# Mutating a minibinder against type III effector Maj

The target is the type III effector Maj, or possibly one domain of it.

Target sequence: MAAIEKQYLYTPKAFSCGKVASPADKNQGSAKLFSFAKLNKLSKDTTLQCFGRYYREDVLKNPSGADHGNIRNFMEFGWDGVSFPDGLALKEK

Starting binder sequence: SGSLSEENLEFLKKKLQELKNEYPELFDDEDAPVLRKILKSVSKEISDPKKAEILLEIQFEFHIEDFRKKYFGGEDD

The predicted pose of the binder on its target:
Amino acid sequence: MAAIEKQYLYTPKAFSCGKVASPADKNQGSAKLFSFAKLNKLSKDTTLQCFGRYYREDVLKNPSGADHGNIRNFMEFGWDGVSFPDGLALKEK
Amino acid sequence: SGSLSEENLEFLKKKLQELKNEYPELFDDEDAPVLRKILKSVSKEISDPKKAEILLEIQFEFHIEDFRKKYFGGEDD
């Protein structure tokens, strides 16, 4: 958290990824990751890798699973499927 | 030039080691090699090591949140 707070102001934000919608009090690790990656124009593949074990193990090793909806929808729809209706969860200071 | 990528990688390796020291219970045998691979990919796409560090911390927070769910929020469904 310290490095984020040095350069970014975090505000909880609702977002959607493909068919999954998350309110501002849920999935905020994903909200931060998507917000940071979007601000810095990271590729889909680099962003997916940053989900760590959730992507590497839970999703990739179980391609027909229903868990981790944000990751699975990001795999399918990419950046076009990501929306923050009230703005990104991170702002540069 | 190419030296910026090498400097970013060394900086991020140092930050990764600091996180491992602070939160050793959150790393397993597979996390460290994968995190280094992510740092390598990120250092190619982000030239600012401070921004690359932030991404590492976001990814690490994601692991902490999963740990908290498992330990405090009940059983995995």

All structures here are predictions, and every change in binding comes from a computer model's assessment of those interfaces, not from measurement.

## Alanine in place of Leu55

Leu55, in the binder's third helix, rests against the target's Phe36 and Cys50. What happens with alanine in its place?

Computed binding goes up, and this candidate becomes the baseline. Alanine keeps only the Phe36 contact, while the binder's backbone gains hydrogen bonds to the target's Gln7 and Tyr54. A smaller side chain may let the helix settle more comfortably.

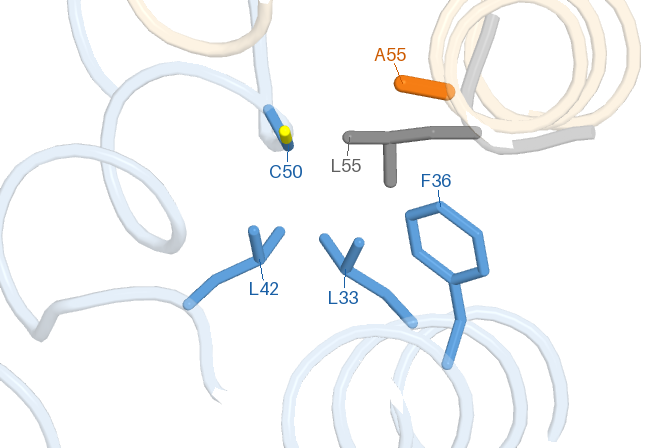
Alanine in place of Leu55 near the target's Leu33, Phe36, Leu42 and Cys50, with the old side chain gray, the new one orange and target residues blue. Dashes in these pictures mark polar contacts in a single prediction; some don't hold up in repeat predictions, and the text doesn't count them.

## Asparagine in place of Asp66

Farther along that helix, Asp66 lies against the target's Tyr54 and hydrogen-bonds to it. How does neutral asparagine compare?

It is predicted to bind far better and joins the baseline. Asn66 loses the hydrogen bond but contacts both Tyr54 and Arg53. The target's Asp58 is close, so removing a negative charge plausibly relieves repulsion.

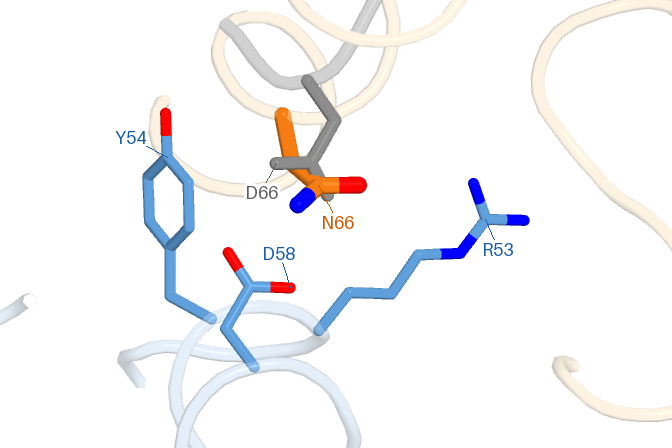
Asparagine in place of Asp66 near the target's Arg53, Tyr54 and Asp58, with the old binder laid onto the new pose.

## Tryptophan in place of Ala55

The binder's Ala55 touches only the target's Phe36. What would tryptophan do here?

The calculation strongly disfavors it, so alanine stays. The ring reaches the target's Leu33, Phe36, Leu42 and Cys50, but binder residues 28 and 63 lose their hold on the target's Arg53. Its bulk probably disturbs the fit elsewhere.

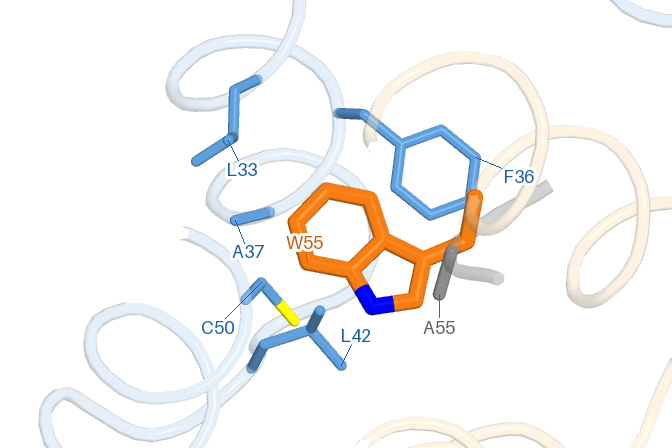
Tryptophan in place of Ala55 among the target's Leu33, Phe36, Ala37, Leu42 and Cys50.

## Leucine in place of Glu30

Glu30, in the binder's second helix, sits near the like-charged Glu57 of the target. What follows from putting leucine there?

Computed binding goes down, and Glu30 is kept. Leucine makes no lasting target contact, and the salt bridge from binder Asp28 to target Arg53 disappears. Any relief from repulsion seems to be outweighed.

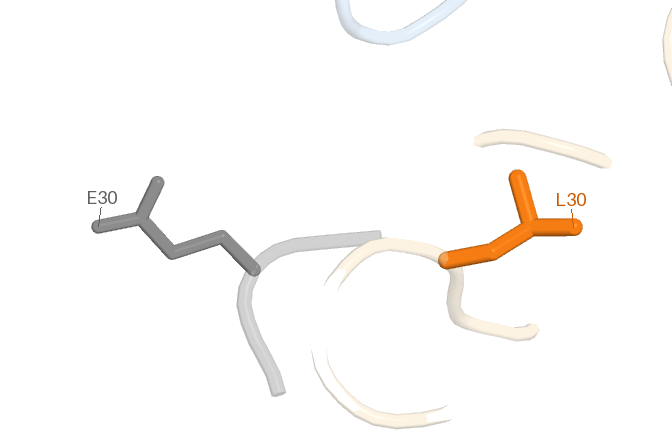
Leucine in place of Glu30, with the old binder laid onto the new pose and no target residue near enough to draw.

## Asparagine in place of Ile46

From the loop between the binder's second and third helices, Ile46 presses on the target's Phe36 and Leu42. How does asparagine fare?

This candidate is predicted to bind much worse and is dropped. Asn46 hydrogen-bonds to the target's Asn40, but the binder shifts and its Glu45 loses its hydrogen bonds. Isoleucine's hydrophobic contact likely holds this corner in position.

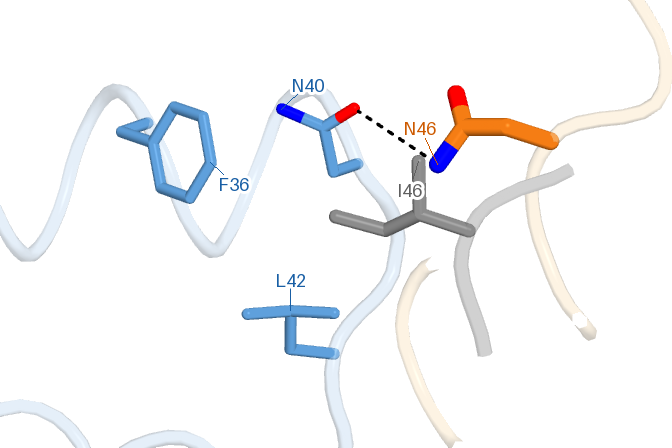
Asparagine in place of Ile46 beside the target's Phe36, Asn40 and Leu42.

## Phenylalanine in place of Ala55

What about phenylalanine in place of the binder's Ala55, whose one partner is the target's Phe36?

It is expected to reduce affinity sharply, and the baseline stands. The ring contacts the target's Phe36, Leu42, Thr46 and Cys50. Leucine, tryptophan and phenylalanine all touch more than alanine and all do worse, which suggests that space here is tight.

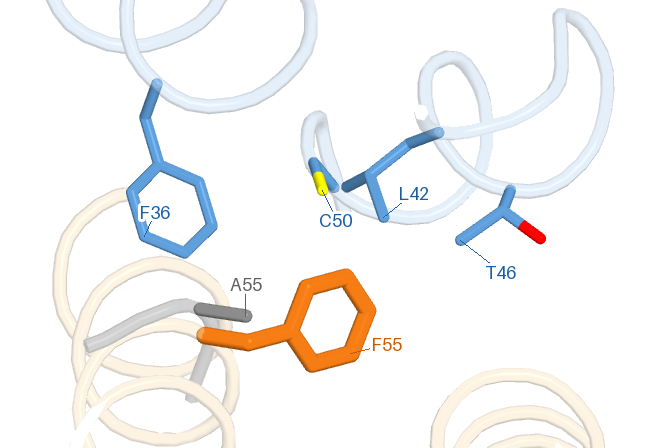
Phenylalanine in place of Ala55 with the target's Phe36, Leu42, Thr46 and Cys50.

## Threonine in place of Phe67

Phe67, in the binder's third helix, only grazes the target's Arg53. What does threonine change?

The calculation disfavors it, so Phe67 remains. Threonine grazes Arg53 too, leaving the contacts no help as an explanation. The ring may support the binder's own fold.

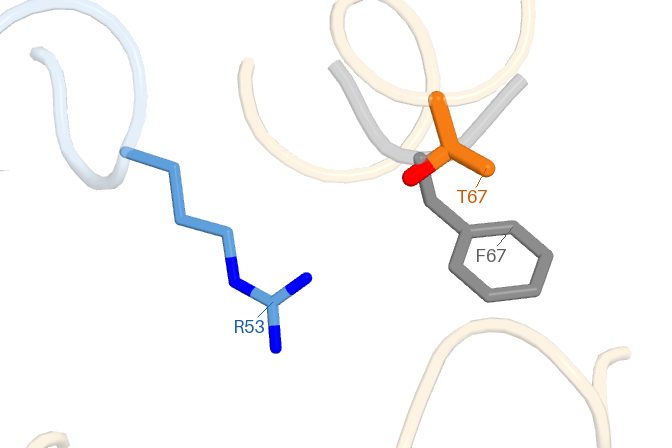
Threonine in place of Phe67 near the target's Arg53.

## Valine in place of Ile54

Ile54, in the binder's third helix, nestles against the target's Ala3, Ile4, Gln7, Tyr8 and Phe36. What is the effect of valine, one carbon shorter?

Computed binding is essentially unchanged, and the baseline keeps isoleucine. Valine reaches the same partners, so the extra carbon seems dispensable.

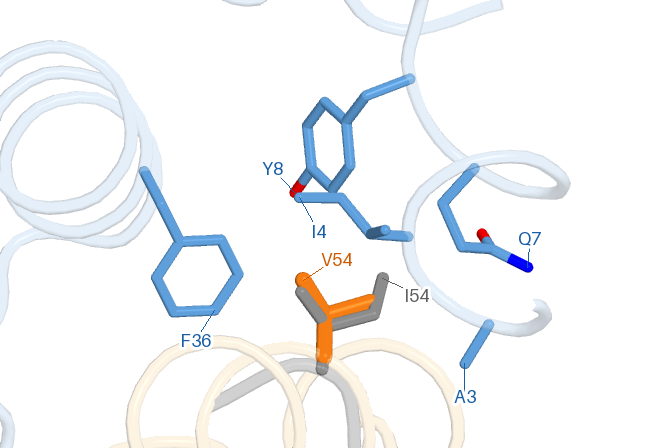
Valine in place of Ile54 among the target's Ala3, Ile4, Gln7, Tyr8 and Phe36.

## Proline, serine and methionine in place of Glu30, Glu45 and Glu53

Binder Glu30 lies near target Glu57, Glu45 hydrogen-bonds to target Ser43 and Thr46, and Glu53 touches target Ala3. What happens with proline in place of Glu30, serine in place of Glu45 and methionine in place of Glu53?

The candidate is strongly disfavored by the calculation and is discarded. The model cannot place it reliably on the target. Proline could disrupt the second helix and serine may be too short for Glu45's bonds, but the mutations cannot be judged separately.

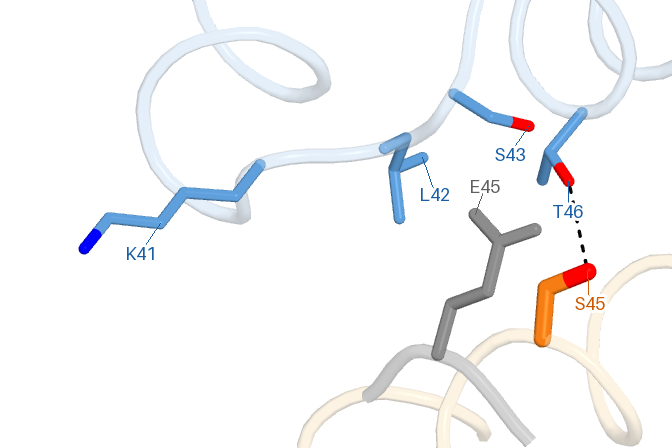
Serine in place of Glu45 with the target's Lys41, Leu42, Ser43 and Thr46.

## Phenylalanine in place of Ser41

Ser41, in the binder's second helix, meets the target's Thr46. How does phenylalanine do there?

It is predicted to bind worse, so serine stays. The ring adds the target's Gln49, while binder His63 loses touch with target Arg53. This polar patch may be a poor home for a large aromatic group.

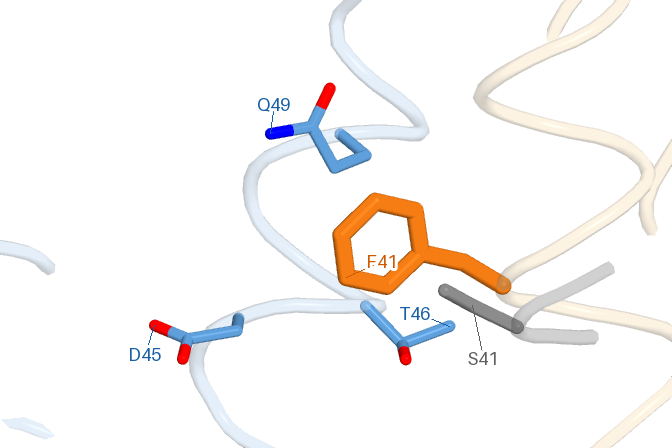
Phenylalanine in place of Ser41 near the target's Asp45, Thr46 and Gln49.

## Leucine in place of Glu45

At the end of the binder's second helix, Glu45 lies against the target's Thr46 and hydrogen-bonds to it and to both the backbone and side chain of Ser43. What does leucine alone do?

Computed binding goes down steeply, and glutamate is retained. Leucine still touches Thr46 but cannot make those bonds, and the salt bridge from binder Lys51 to target Glu92 also goes. The carboxylate appears to be an anchor, well suited to the hydroxyls and backbone NH around it.

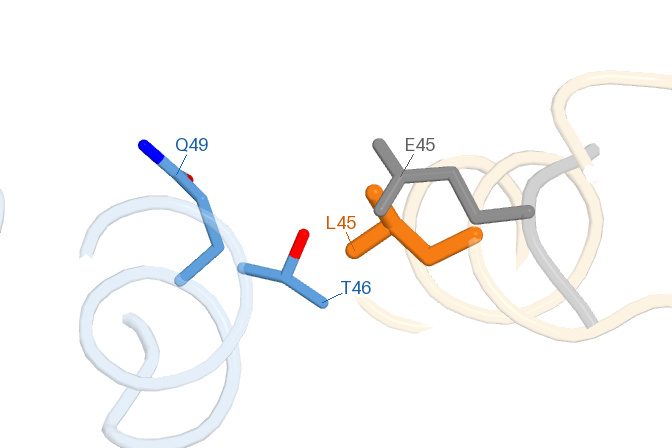
Leucine in place of Glu45 near the target's Thr46 and Gln49, with the old binder laid onto the new pose.

## Asparagine in place of Leu26

Leu26, in the loop before the binder's second helix, brushes the target's Arg53. What comes of asparagine here?

The mutation is expected to reduce affinity and is not kept. Asn26 has no stable target contact, and binder Asn66 slips off Arg53. A larger, less polar side chain may help shape this loop.

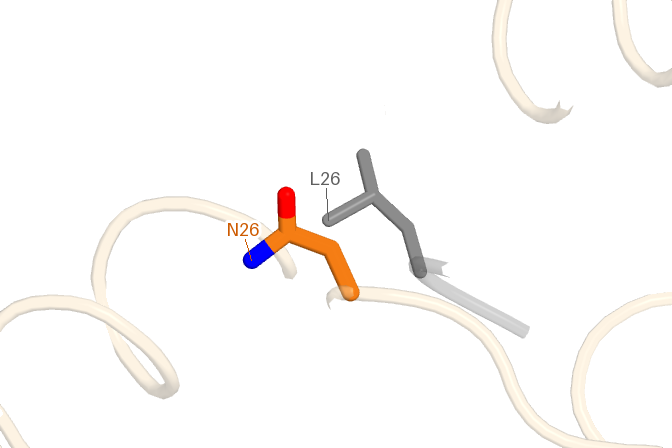
Asparagine in place of Leu26, with no target residue near enough to draw.

## Serine in place of Ile54

The binder's Ile54 contacts the target's Ala3, Ile4, Gln7, Tyr8 and Phe36. How does small, polar serine compare?

It is predicted to bind about as well, and the baseline is unchanged. Serine touches only Ile4 and Phe36 but hydrogen-bonds to the Ile4 backbone, perhaps offsetting the lost packing. As with valine, the position proves more tolerant than its many neighbors suggest.

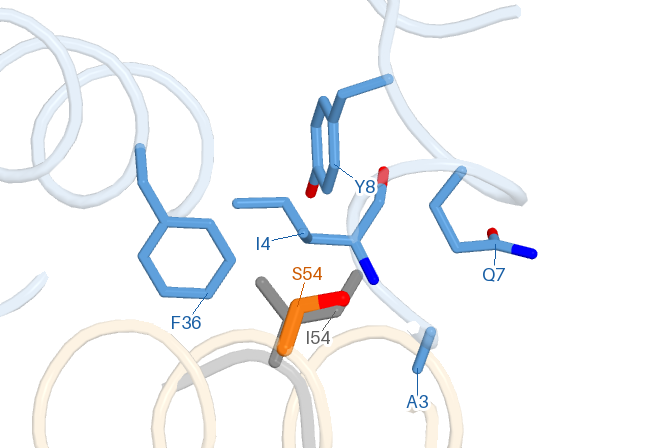
Serine in place of Ile54 among the target's Ala3, Ile4, Gln7, Tyr8 and Phe36.

## Arginine, tyrosine and glycine in place of Glu45, Phe62 and Phe67

Binder Glu45 bonds to target Ser43 and Thr46, and Phe67 skims target Arg53. Binder Phe62, in the third helix, sits among the target's Gly29, Leu33, Phe51 and Tyr54. What results from arginine in place of Glu45, tyrosine in place of Phe62 and glycine in place of Phe67?

Computed binding goes down a long way, and none is adopted. No dependable bound arrangement emerges. Losing the Glu45 carboxylate is a plausible cause, given the leucine result, though either other mutation could contribute.

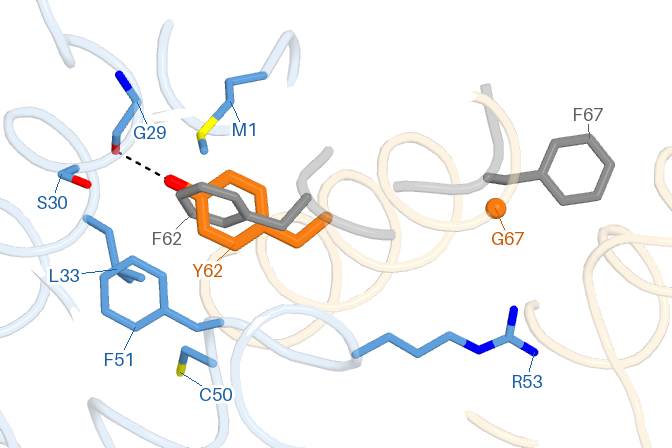
Tyrosine in place of Phe62 and glycine in place of Phe67, with the target's Met1, Gly29, Ser30, Leu33, Cys50, Phe51 and Arg53.

## Alanine in place of Val42

Val42, in the binder's second helix, makes only glancing contact with the target's Thr46. What does trimming it to alanine do?

The candidate is predicted to bind far worse, so valine stays. Alanine has the same faint contact, and binder His63 leaves target Arg53, which hardly explains so large a drop. Valine may brace the binder's helices against each other.

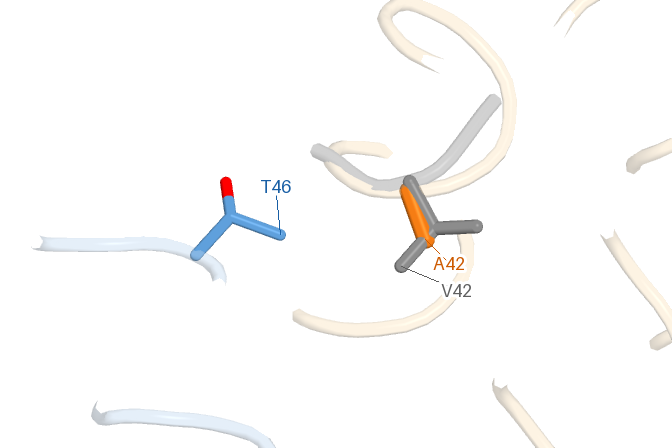
Alanine in place of Val42 near the target's Thr46.

## Aspartate, alanine and asparagine in place of His63, Glu65 and Asp77

In the binder's third helix, His63 leans on target Arg53 and Glu65 on target Tyr54, while the terminal Asp77 has no regular partner. What about aspartate in place of His63, alanine in place of Glu65 and asparagine in place of Asp77?

The calculation favors the combination, and all three enter the baseline. Asp63 keeps the Arg53 contact and adds a hydrogen bond to its backbone. Ala65 stays against Tyr54 and bonds to it through its own backbone, while Asn77 remains free. An acid should suit this arginine-bearing patch, but no single mutation can claim the gain.

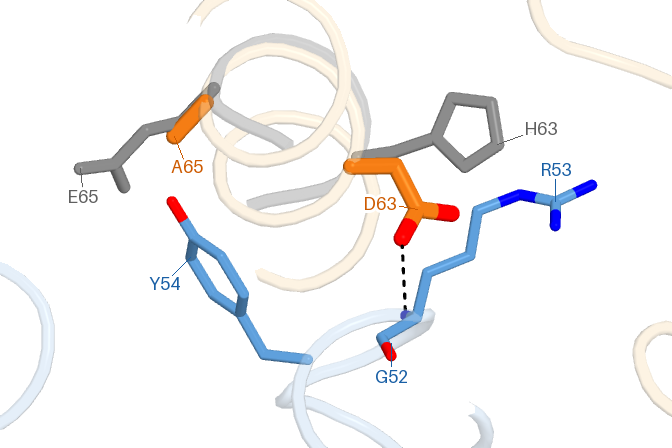
Aspartate in place of His63 and alanine in place of Glu65, with the target's Gly52, Arg53 and Tyr54.

## Asparagine, tyrosine and leucine in place of Asp31, Phe62 and Lys70

Binder Asp31 forms salt bridges with target Arg53 and Arg56, and binder Lys70 forms one with target Glu57. Phe62 sits against the target's Gly29, Leu33, Phe51 and Tyr54. What happens with asparagine in place of Asp31, tyrosine in place of Phe62 and leucine in place of Lys70?

Together they are expected to reduce affinity greatly, and the baseline holds. Asn31 has only a hydrogen bond to Arg56, and Leu70 just brushes Arg53. Tyr62 keeps most of its packing, adds the target's Met1 and bonds to the Gly29 backbone. The lost charge pairs are a likely cost, though tyrosine's share is unknown.

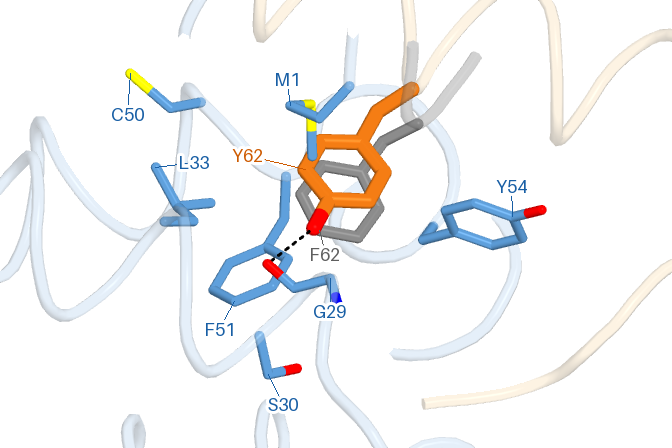
Tyrosine in place of Phe62 among the target's Met1, Gly29, Ser30, Leu33, Cys50, Phe51 and Tyr54.

## Tyrosine in place of Leu26

The binder's loop residue Leu26 makes only slight contact with the target's Arg53. How does tyrosine fare?

Computed binding goes up, and the candidate becomes the baseline. Tyr26 hydrogen-bonds to Arg53 through its backbone, and binder Asp63 gains a salt bridge with target Arg56. The ring probably acts indirectly by steadying the loop, which would fit asparagine's poorer showing.

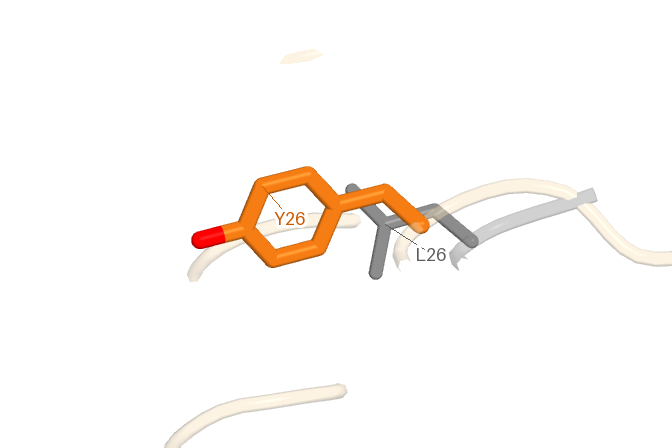
Tyrosine in place of Leu26, with no target residue near enough to draw.

## What this target wants from a binder

That last baseline is the best design overall and is predicted to bind far better than the start, with a confidently modelled interface. It carries Tyr26, Ala55, Asp63, Ala65, Asn66 and Asn77.

Final binder sequence: SGSLSEENLEFLKKKLQELKNEYPEYFDDEDAPVLRKILKSVSKEISDPKKAEIALEIQFEFDIANFRKKYFGGEDN

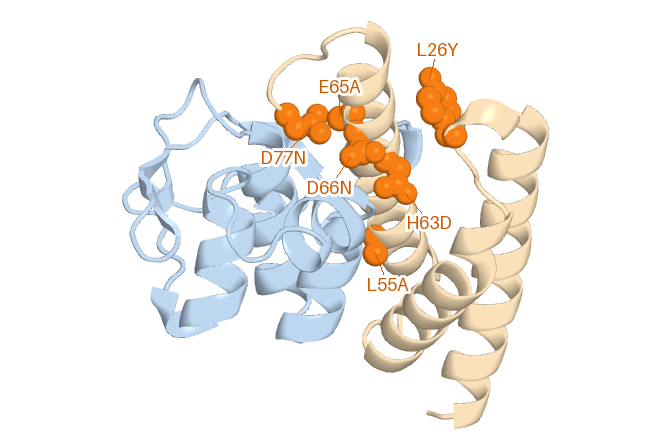
The final complex, with the target pale blue, the binder pale orange and the side chains that differ from the start as orange spheres.

The predictions favor hydrophobic contact with the target's surface around Leu33, Phe36, Leu42 and Phe51, supplied by the binder's Ile46, Ile58 and Phe62, although only Ile46 is tested alone. Binder position 55 does best small, whereas position 54 tolerates isoleucine, valine or serine.

Around that patch, they favor matched polar groups. The binder's Glu45 holds the target's Ser43 and Thr46. Neutral Asn66 lies against target Tyr54 and, in the final model, hydrogen-bonds to target Asp58. Binder Asp31 and Asp63 face the target's Arg53 and Arg56, and binder Lys70 pairs with target Glu57 and Asp58, though these charges are changed only in combinations.

The calculations argue against bulk at binder positions 41 and 55, asparagine at 26 or 46, leucine at 30, an acid at 66 and removal of the acid at 45. They also favor keeping Val42, Phe67 and a large residue such as tyrosine at 26, side chains that scarcely meet the target but may hold the binder in shape.